# Shaping a minibinder against a PTS EIIB protein

The target is a PTS EIIB type-4 domain-containing protein from Bacillota.

Target sequence: MAKISLVRVDFRLIHGQVVAKWLKQTQATKIIIVNSTLAKDPTMSNIYKMATPANVKCSIVDIDTFVAAWEKNQLGEGIALILFKDVGTTVQAWKKGFPLEQLQIGGLGAGPGRKAVYQNMTLNKEDAAMLKELSGGGVKVFFQATPEDKQMEFEKVDLNF

Starting binder sequence: QVFNFGPLTRREAEQVLPRLRELLAEFERRFREDGNPSEDALAEYRFFRRLVDSLEAYMEQNQ

Here is the predicted structure of the unmutated complex.
């Protein structure tokens, strides 16, 4: 059974330097990127593997493969950092049976219909509703960009849209 | 940013490079058309630019 050290949403995936800090902080032996579009693109997948530190195994999988790997042998062995690009993919994995205890929102960028809710991190109404569903389902949702930042619990953030 | 090219075969690197060049060209076209790109778009472009430069240098050294 792998130790799940962090489950993070970051729209930059691993081409920002912040994920490398989290890999070191958590002592992750592997990173699992759950993204169905990226999993179908071997060329883009290789690009993200090249951005992964040499001492960390990078796997890029779709949602169904991810959930099946959890069901089969709890993601194998080692210390896993699980990375999603968006809230929607995270919620789909959770609804399909991935046991999510805590979710770190590490980066969500600007765009139409999106409002900054903590630092430079944004939500739209759909993201906010999904995070409320996770929180209501017992998941501790918090905002934290870097290891040096304090955690901000989602339940303490004012979501007046 | 330190890149790890060790897991890739030469053939895989040769397949990645044209894809990266197309991605960079699309960013550059968008920046020419949009005089005020977001900091996130600029950071993404700089990441892929560094990756291309590093991969080209790596392939040149390992001919």
């Amino acid at each position: 059974m792998a130790k799940i050290s962090l489950v993070r949403v970051d729209f930059r995936l691993i081409h920002g330097q912040v994920v490398a800090k989290w890999l070191k902080q958590t002592q992750a032996t592997k990173i699992i990127i759950v993204n169905s579009t990226l999993a179908k693109d071997p060329t883009m997948s290789n690009i993200y593997k090249m951005a992964t530190p040499a001492n960390v195994k990078c796997s890029i999988v779709d949602i169904d493969t991810f959930v099946a790997a959890w069901e089969k042998n709890q993601l194998g062995e080692g210390i896993a950092l699980i990375l999603f690009k968006d809230v929607g993919t995270t919620v789909q994995a959770w609804k399909k049976g991935f046991p999510l205890e805590q979710l770190q929102i590490g980066g969500l960028g600007a765009g139409p219909g999106r409002k900054a809710v903590y630092q430079n991190m944004t939500l739209n109404k759909e993201d906010a509703a999904m995070l409320k569903e996770l929180s209501g389902g017992g998941v501790k949702v918090f905002f934290q960009a870097t290891p040096e930042d304090k955690q901000m619990e989602f339940e303490k953030v004012d979501l007046n849209f | 940013q330190v890149f790890n090219f060790g897991p890739l075969t030469r053939r895989e690197a040769e397949q990645v490079l044209p894809r990266l060049r197309e991605l960079l060209a699309e960013f550059e076209r968008r920046f020419r058309e949009d005089g005020n790109p977001s900091e996130d778009a600029l950071a993404e472009y700089r990441f892929f630019r560094r990756l291309v430069d590093s991969l080209e240098a790596y392939m040149e050294q390992n001919q």

All structures and binding outcomes here are computed predictions, not measurements.

## The helices and their polar contacts

With D40->G + E44->L, both in the binder's second helix, the modelled interface deteriorates. In the starting design, D40 rests against target F11 and E44 against target H15; the variant has no reliable placement. Two acidic side chains go at once, and glycine may also loosen the helix, so the cause is unresolved. The starting design remains the parent, the best design so far and the basis for the next variant.

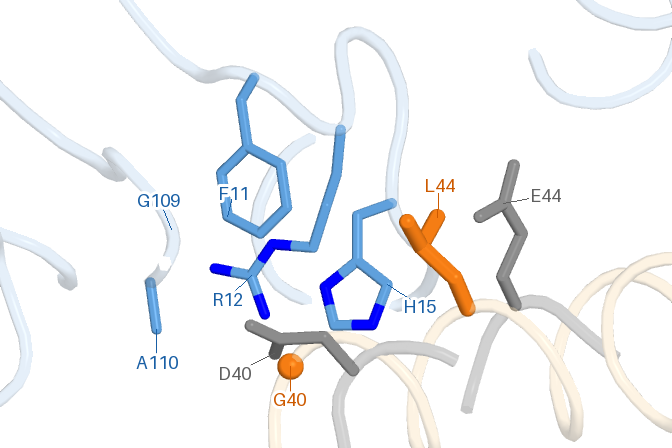
Binder D40->G + E44->L near target F11, R12 and H15, with old side chains gray, new ones orange and target residues blue. The close-ups each come from a single predicted structure, whose polar contacts are dashed; the text goes by what most predictions agree on, which may be fewer bonds.

F3->M + R19->E, in the N-terminal loop and first helix, is far inferior by the score. The parent's F3 touches target A51, while R19 forms a salt bridge with target D41 and lies along T43 and M44. No convincing pose emerges. Repulsion between the new glutamate and target D41 is plausible, though the loop mutation may contribute.

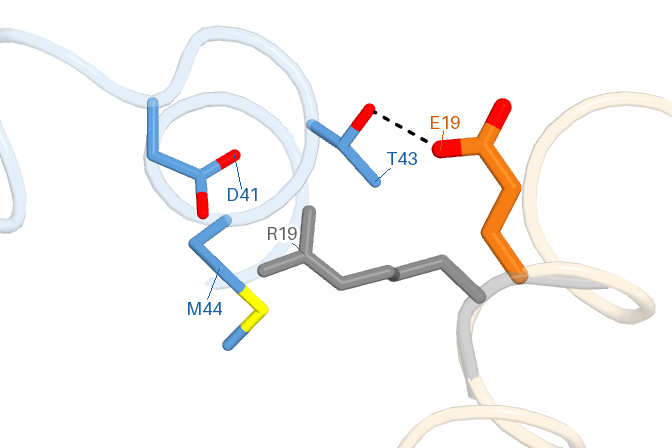
Binder R19->E beside target D41, T43 and M44.

E44->Q, in the second helix, improves the modelled interface and gives a new parent. The side chain trades its contact with target H15 for one with target R12. Glutamine keeps glutamate's length without its charge, so this site seems to suit a neutral amide, despite the nearby arginine.

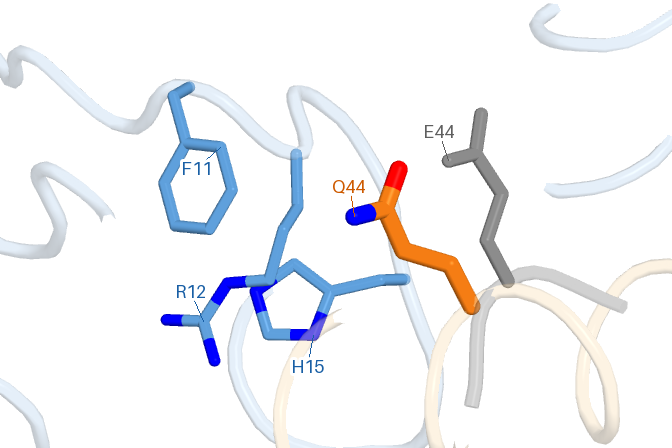
Binder E44->Q with target F11, R12 and H15.

## The loop backbone and polar side chains

The loop mutation N4->V makes the modelled interface deteriorate sharply. Binder N4 shares a backbone hydrogen bond with target M50 and leans on target A54. Valine has the same backbone groups, but its branching may disfavor the loop shape that aligns them; the variant's pose is too uncertain to tell.

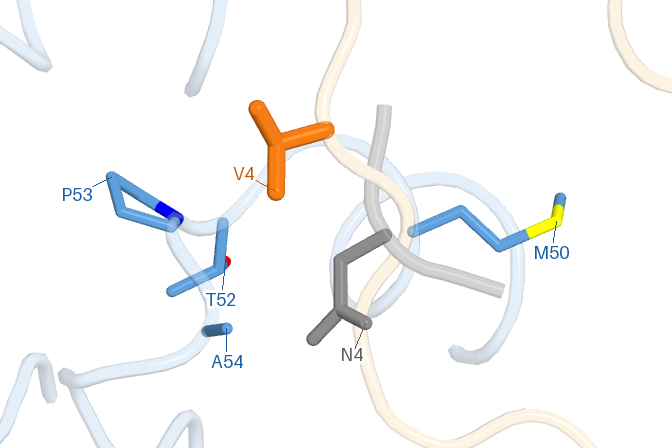
Binder N4->V, overlaid on the parent's pose, near target M50, P53 and A54.

In the second helix, Q44->N proves far inferior by the score. Asparagine retains the amide but is one carbon shorter, and the binder no longer docks convincingly. Glutamine's reach may be what permits its contact with target R12.

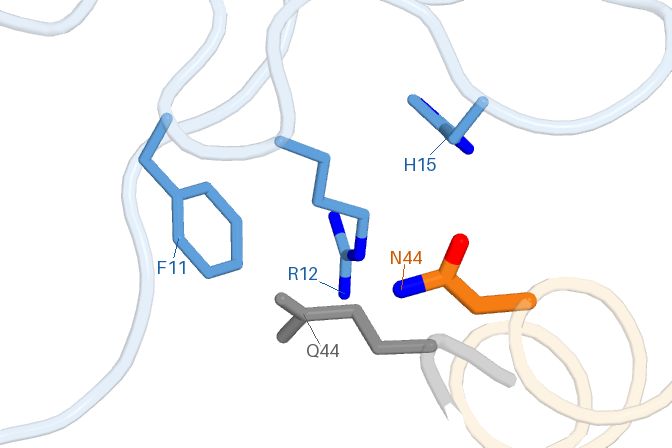
Binder Q44->N beside target F11, R12 and H15.

The modelled interface deteriorates greatly with R19->H in the first helix, leaving no dependable pose. Histidine is shorter than arginine and mostly neutral, so it probably cannot both pair with target D41 and stretch across target T43 and M44. This single mutation shows that the arginine matters in its own right.

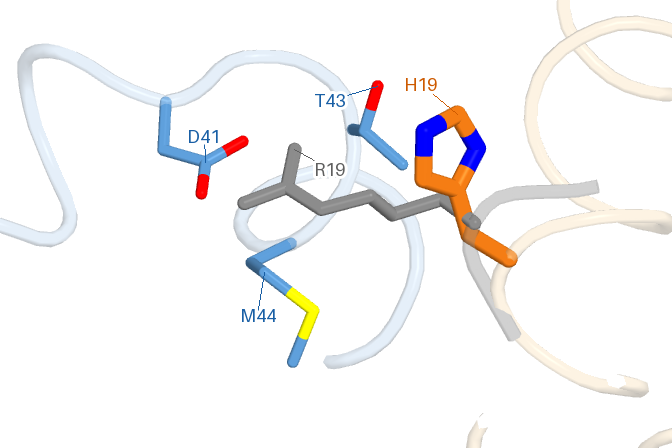
Binder R19->H near target D41, T43 and M44.

Q44->D is far inferior to the parent by the score. One might expect aspartate to pair with target R12, which glutamine touches, but no trustworthy complex appears. It combines asparagine's short reach with glutamate's charge, and both of those residues fare worse here than glutamine.

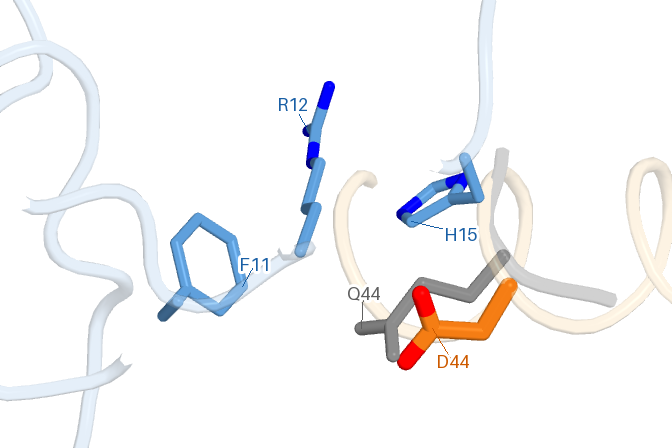
Binder Q44->D with target F11, R12 and H15.

## Around the hydrophobic face

With L20->N + F47->M, one in each helix, the modelled interface deteriorates severely. In the parent, L20 meets target I47 and F47 meets target H15 and A51. The variant has no settled pose. A polar amide against isoleucine and the loss of an aromatic ring could each be costly.

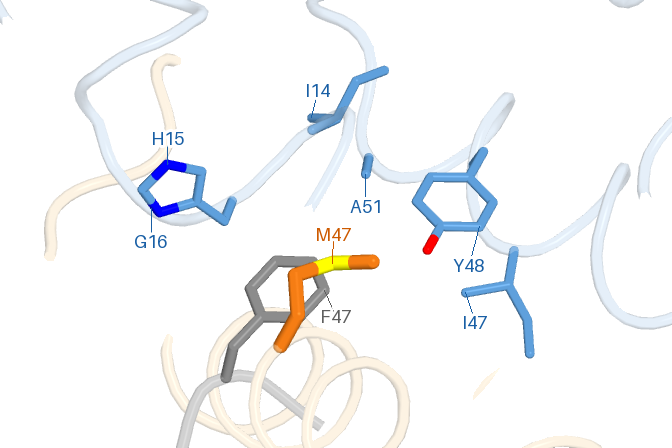
Binder F47->M among target H15, G16, I47 and A51.

L8->I + F48->I, in the loop and second helix, comes out far inferior by the score. Binder L8 lies against target N46 and M50, whereas F48 only grazes target I47 and Y48. Both positions stay hydrophobic, yet placement becomes unreliable, suggesting that shape matters at one or both.

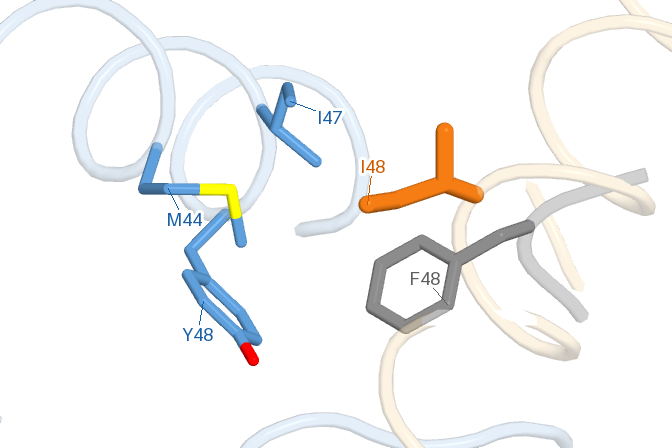
Binder F48->I near target M44, I47 and Y48.

F3->P + L20->Q, in the loop and first helix, brings a large deterioration of the modelled interface. This parent's F3 just brushes target M50 and A51, while L20 sits on target I47. The new contacts cannot be read reliably. Proline may distort the loop, or glutamine may be too polar for its partner.

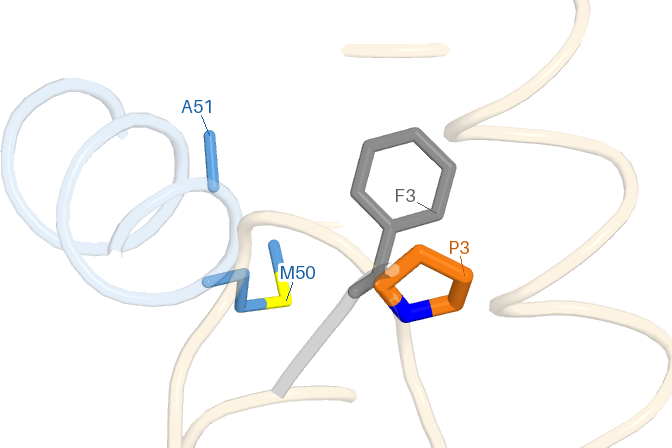
Binder F3->P, overlaid on the parent's pose, beside target M50 and A51.

By the score, the second-helix pair Q44->L + L55->F is far inferior. It removes the binder's amide beside target R12 and enlarges a residue with no consistent target contact. Without a credible pose, lost polarity cannot be separated from crowding within the binder.

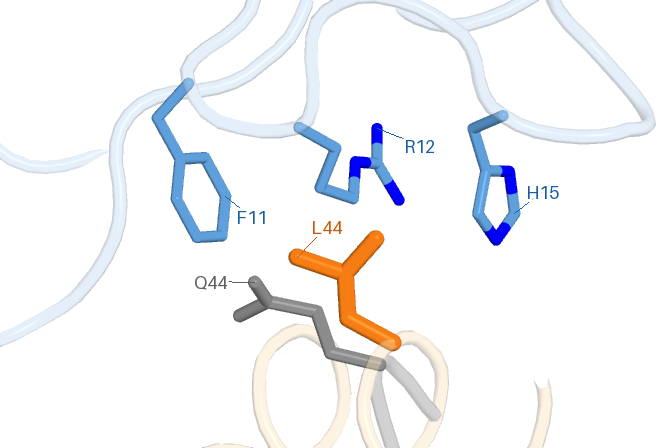
Binder Q44->L near target F11, R12 and H15.

V16->A + M59->L, in the first and second helices, is superior by the score, and both mutations carry forward. Valine touches target T43, I47 and M50, alanine only I47; position 59 has no stable target contact either way. Binder R19 gains target I47 and F47 gains target G16, while Q1 loses target G16 and D40 loses target F11. A smaller residue 16 may let the helix settle closer, though its effect is not isolated.

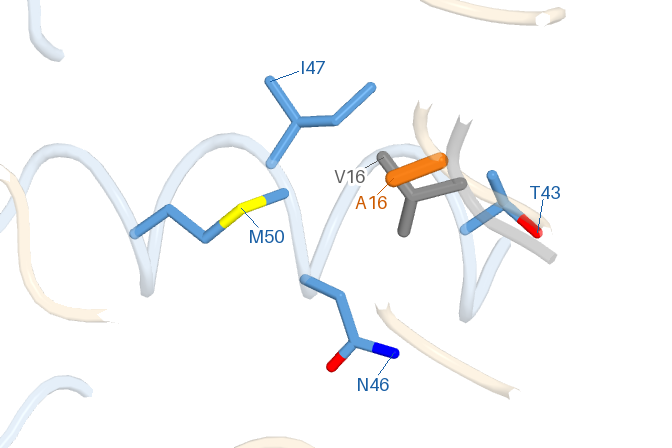
Binder V16->A facing target T43, N46, I47 and M50.

## Along the two helices

The modelled interface improves with A13->L + Q15->E in the first helix, and this variant becomes the parent. Leucine reaches target M50, where alanine has no lasting contact. Binder residue 15 only skims target T43 before and after. Added hydrophobic packing is the likelier explanation, but the glutamate could also help.

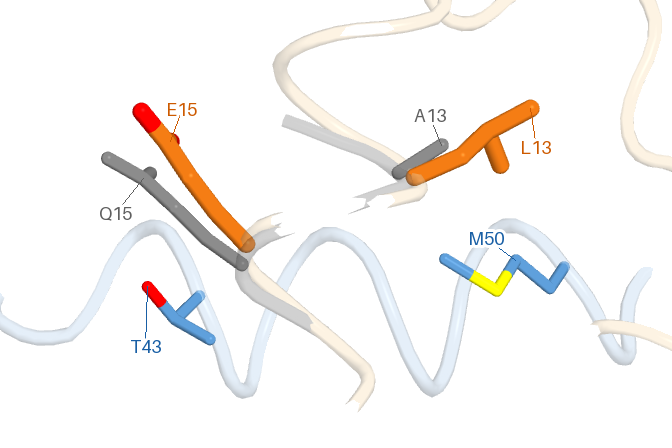
Binder A13->L + Q15->E with target T43 and M50.

Q44->L + S54->T, both in the second helix, is far inferior by the score. Leucine keeps the contact with target R12 and adds target H15, while position 54 stays off the interface and binder R19 loses target I47. Touching more neighbors need not help. Every variant with L44 fares worse, although each carries a second mutation.

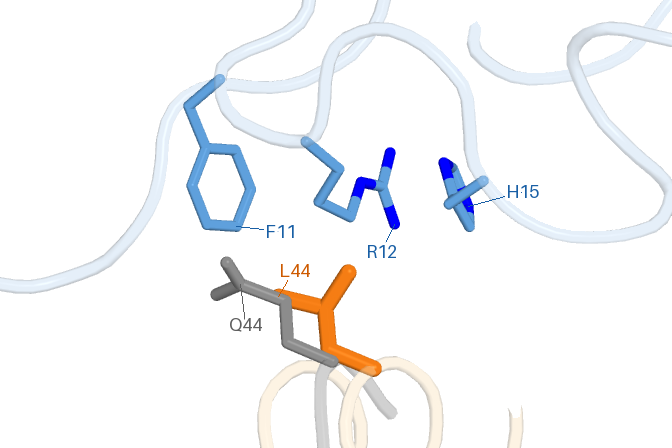
Binder Q44->L alongside target F11, R12 and H15.

R49->K in the second helix leaves the modelled interface essentially unchanged, and the parent keeps its arginine. Neither side chain engages the target steadily, which fits the tolerance for a swap that preserves charge.

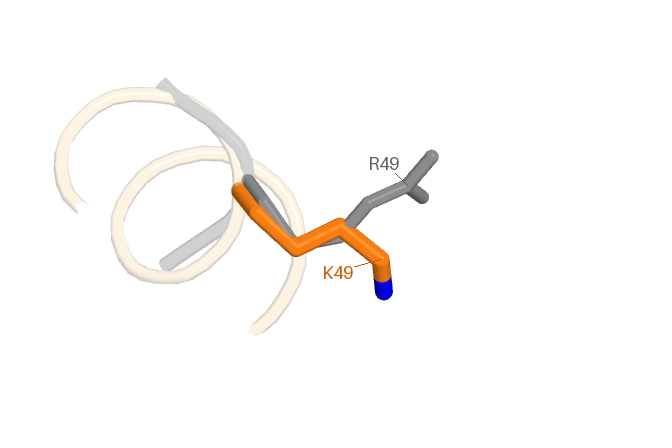
Binder R49->K, with no target residue close enough to draw.

With L20->V in the first helix, the modelled interface deteriorates markedly. Valine still touches target I47, but binder A16 and R19 both lose their contact with it. Leucine's length and shape apparently support the whole cluster around that isoleucine.

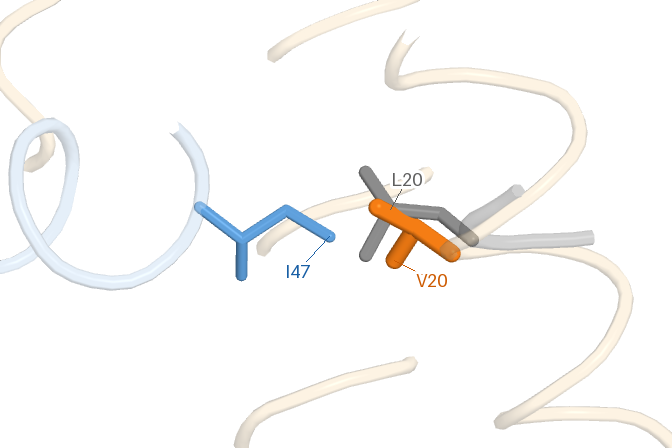
Binder L20->V against target I47.

P18->A, in the first helix, is superior by the score and is retained. Neither residue has a persistent target contact, but binder A16 now reaches target M50. Proline lacks the backbone hydrogen that helical bonding needs, so alanine may allow a more regular helix that presents its neighbors better.

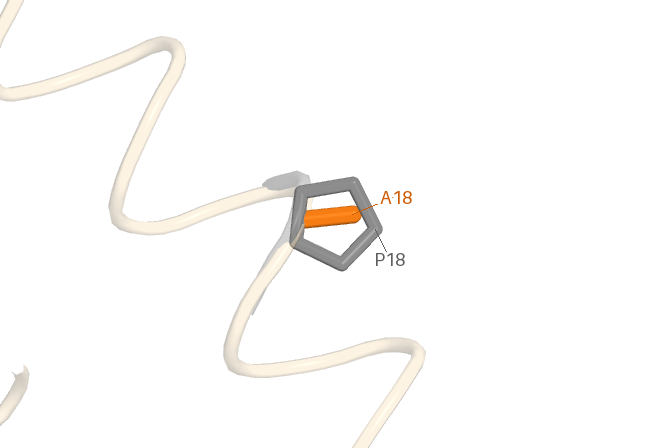
Binder P18->A, with no target residue near enough to show.

## The N-terminal loop and neighboring helices

Q1->L + A16->Y, in the loop and first helix, makes the modelled interface deteriorate steeply. Leucine contacts target H15 and G16, where glutamine only grazes G16. Tyrosine keeps target M50, exchanges I47 for T43 and N46, and hydrogen bonds to N46. The pose shifts: binder E39 gains target F11, G109 and a hydrogen bond to the A110 backbone. Meanwhile, binder L8 loses target N46, and R19 loses target M44 and the D41 salt bridge. The bulky ring probably pushes the helix out of its seat.

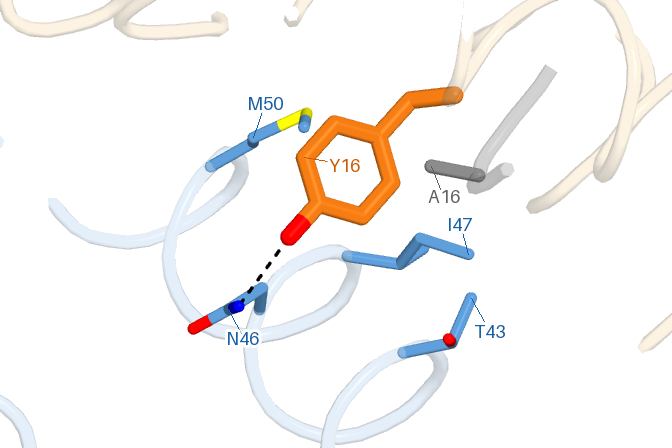
Binder A16->Y among target T43, N46, I47 and M50.

N4->H + A43->L, in the loop and second helix, is about level with the parent by the score and is not kept. Histidine preserves the backbone bond to target M50 and the contact with A54, and adds target P53. Leucine brushes target R12, where alanine has no regular contact, and binder A16 loses target M50. Position 4 evidently need not be asparagine.

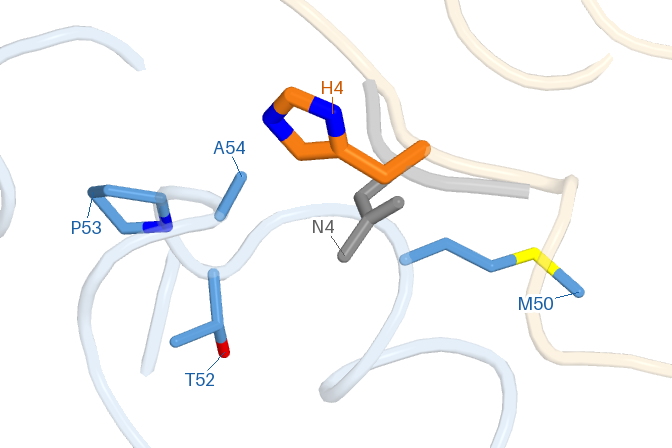
Binder N4->H beside target M50, P53 and A54.

## The interface as a whole

The best design carries A13->L + Q15->E + V16->A + P18->A + E44->Q + M59->L. It is far superior to the start by the score, and its interface is predicted with confidence.

Final binder sequence: QVFNFGPLTRRELEEALARLRELLAEFERRFREDGNPSEDALAQYRFFRRLVDSLEAYLEQNQ

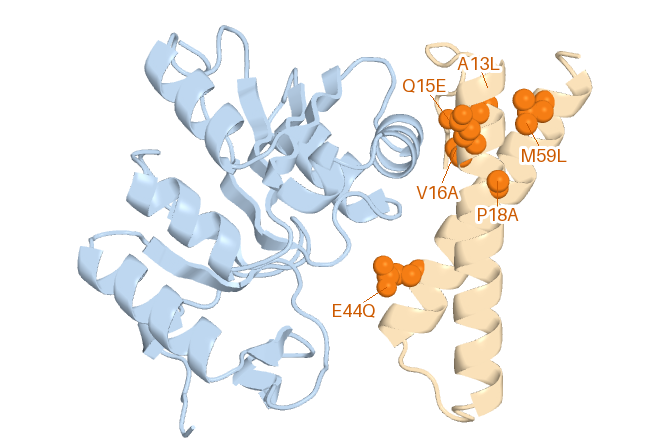
The whole final complex, with the target pale blue, the binder pale orange and side chains that differ from the start as orange spheres.

The predictions favor a binder that covers the target's helical M44, I47, M50 and A51 with well-fitted hydrophobic side chains. Binder F5, L8, L13 and L51 gather around target M50, L20 meets target I47, L23 meets target M44, and F47 spans target H15, G16 and A51. The first helix does best with leucine at 20, a small residue at 16 and alanine in place of proline at 18.

Around this patch, the favored design pairs binder R19 with target D41 and binder D40 with target R12, and sets the long, neutral amide of Q44 against that same arginine. Binder position 4 holds a backbone hydrogen bond to target M50 as either asparagine or histidine.

The predictions argue against valine at binder positions 4 and 20, short side chains at 44 and giving up arginine at 19. Less directly, paired mutations warn against bulk at 16, polar residues at 20 and leucine at 44.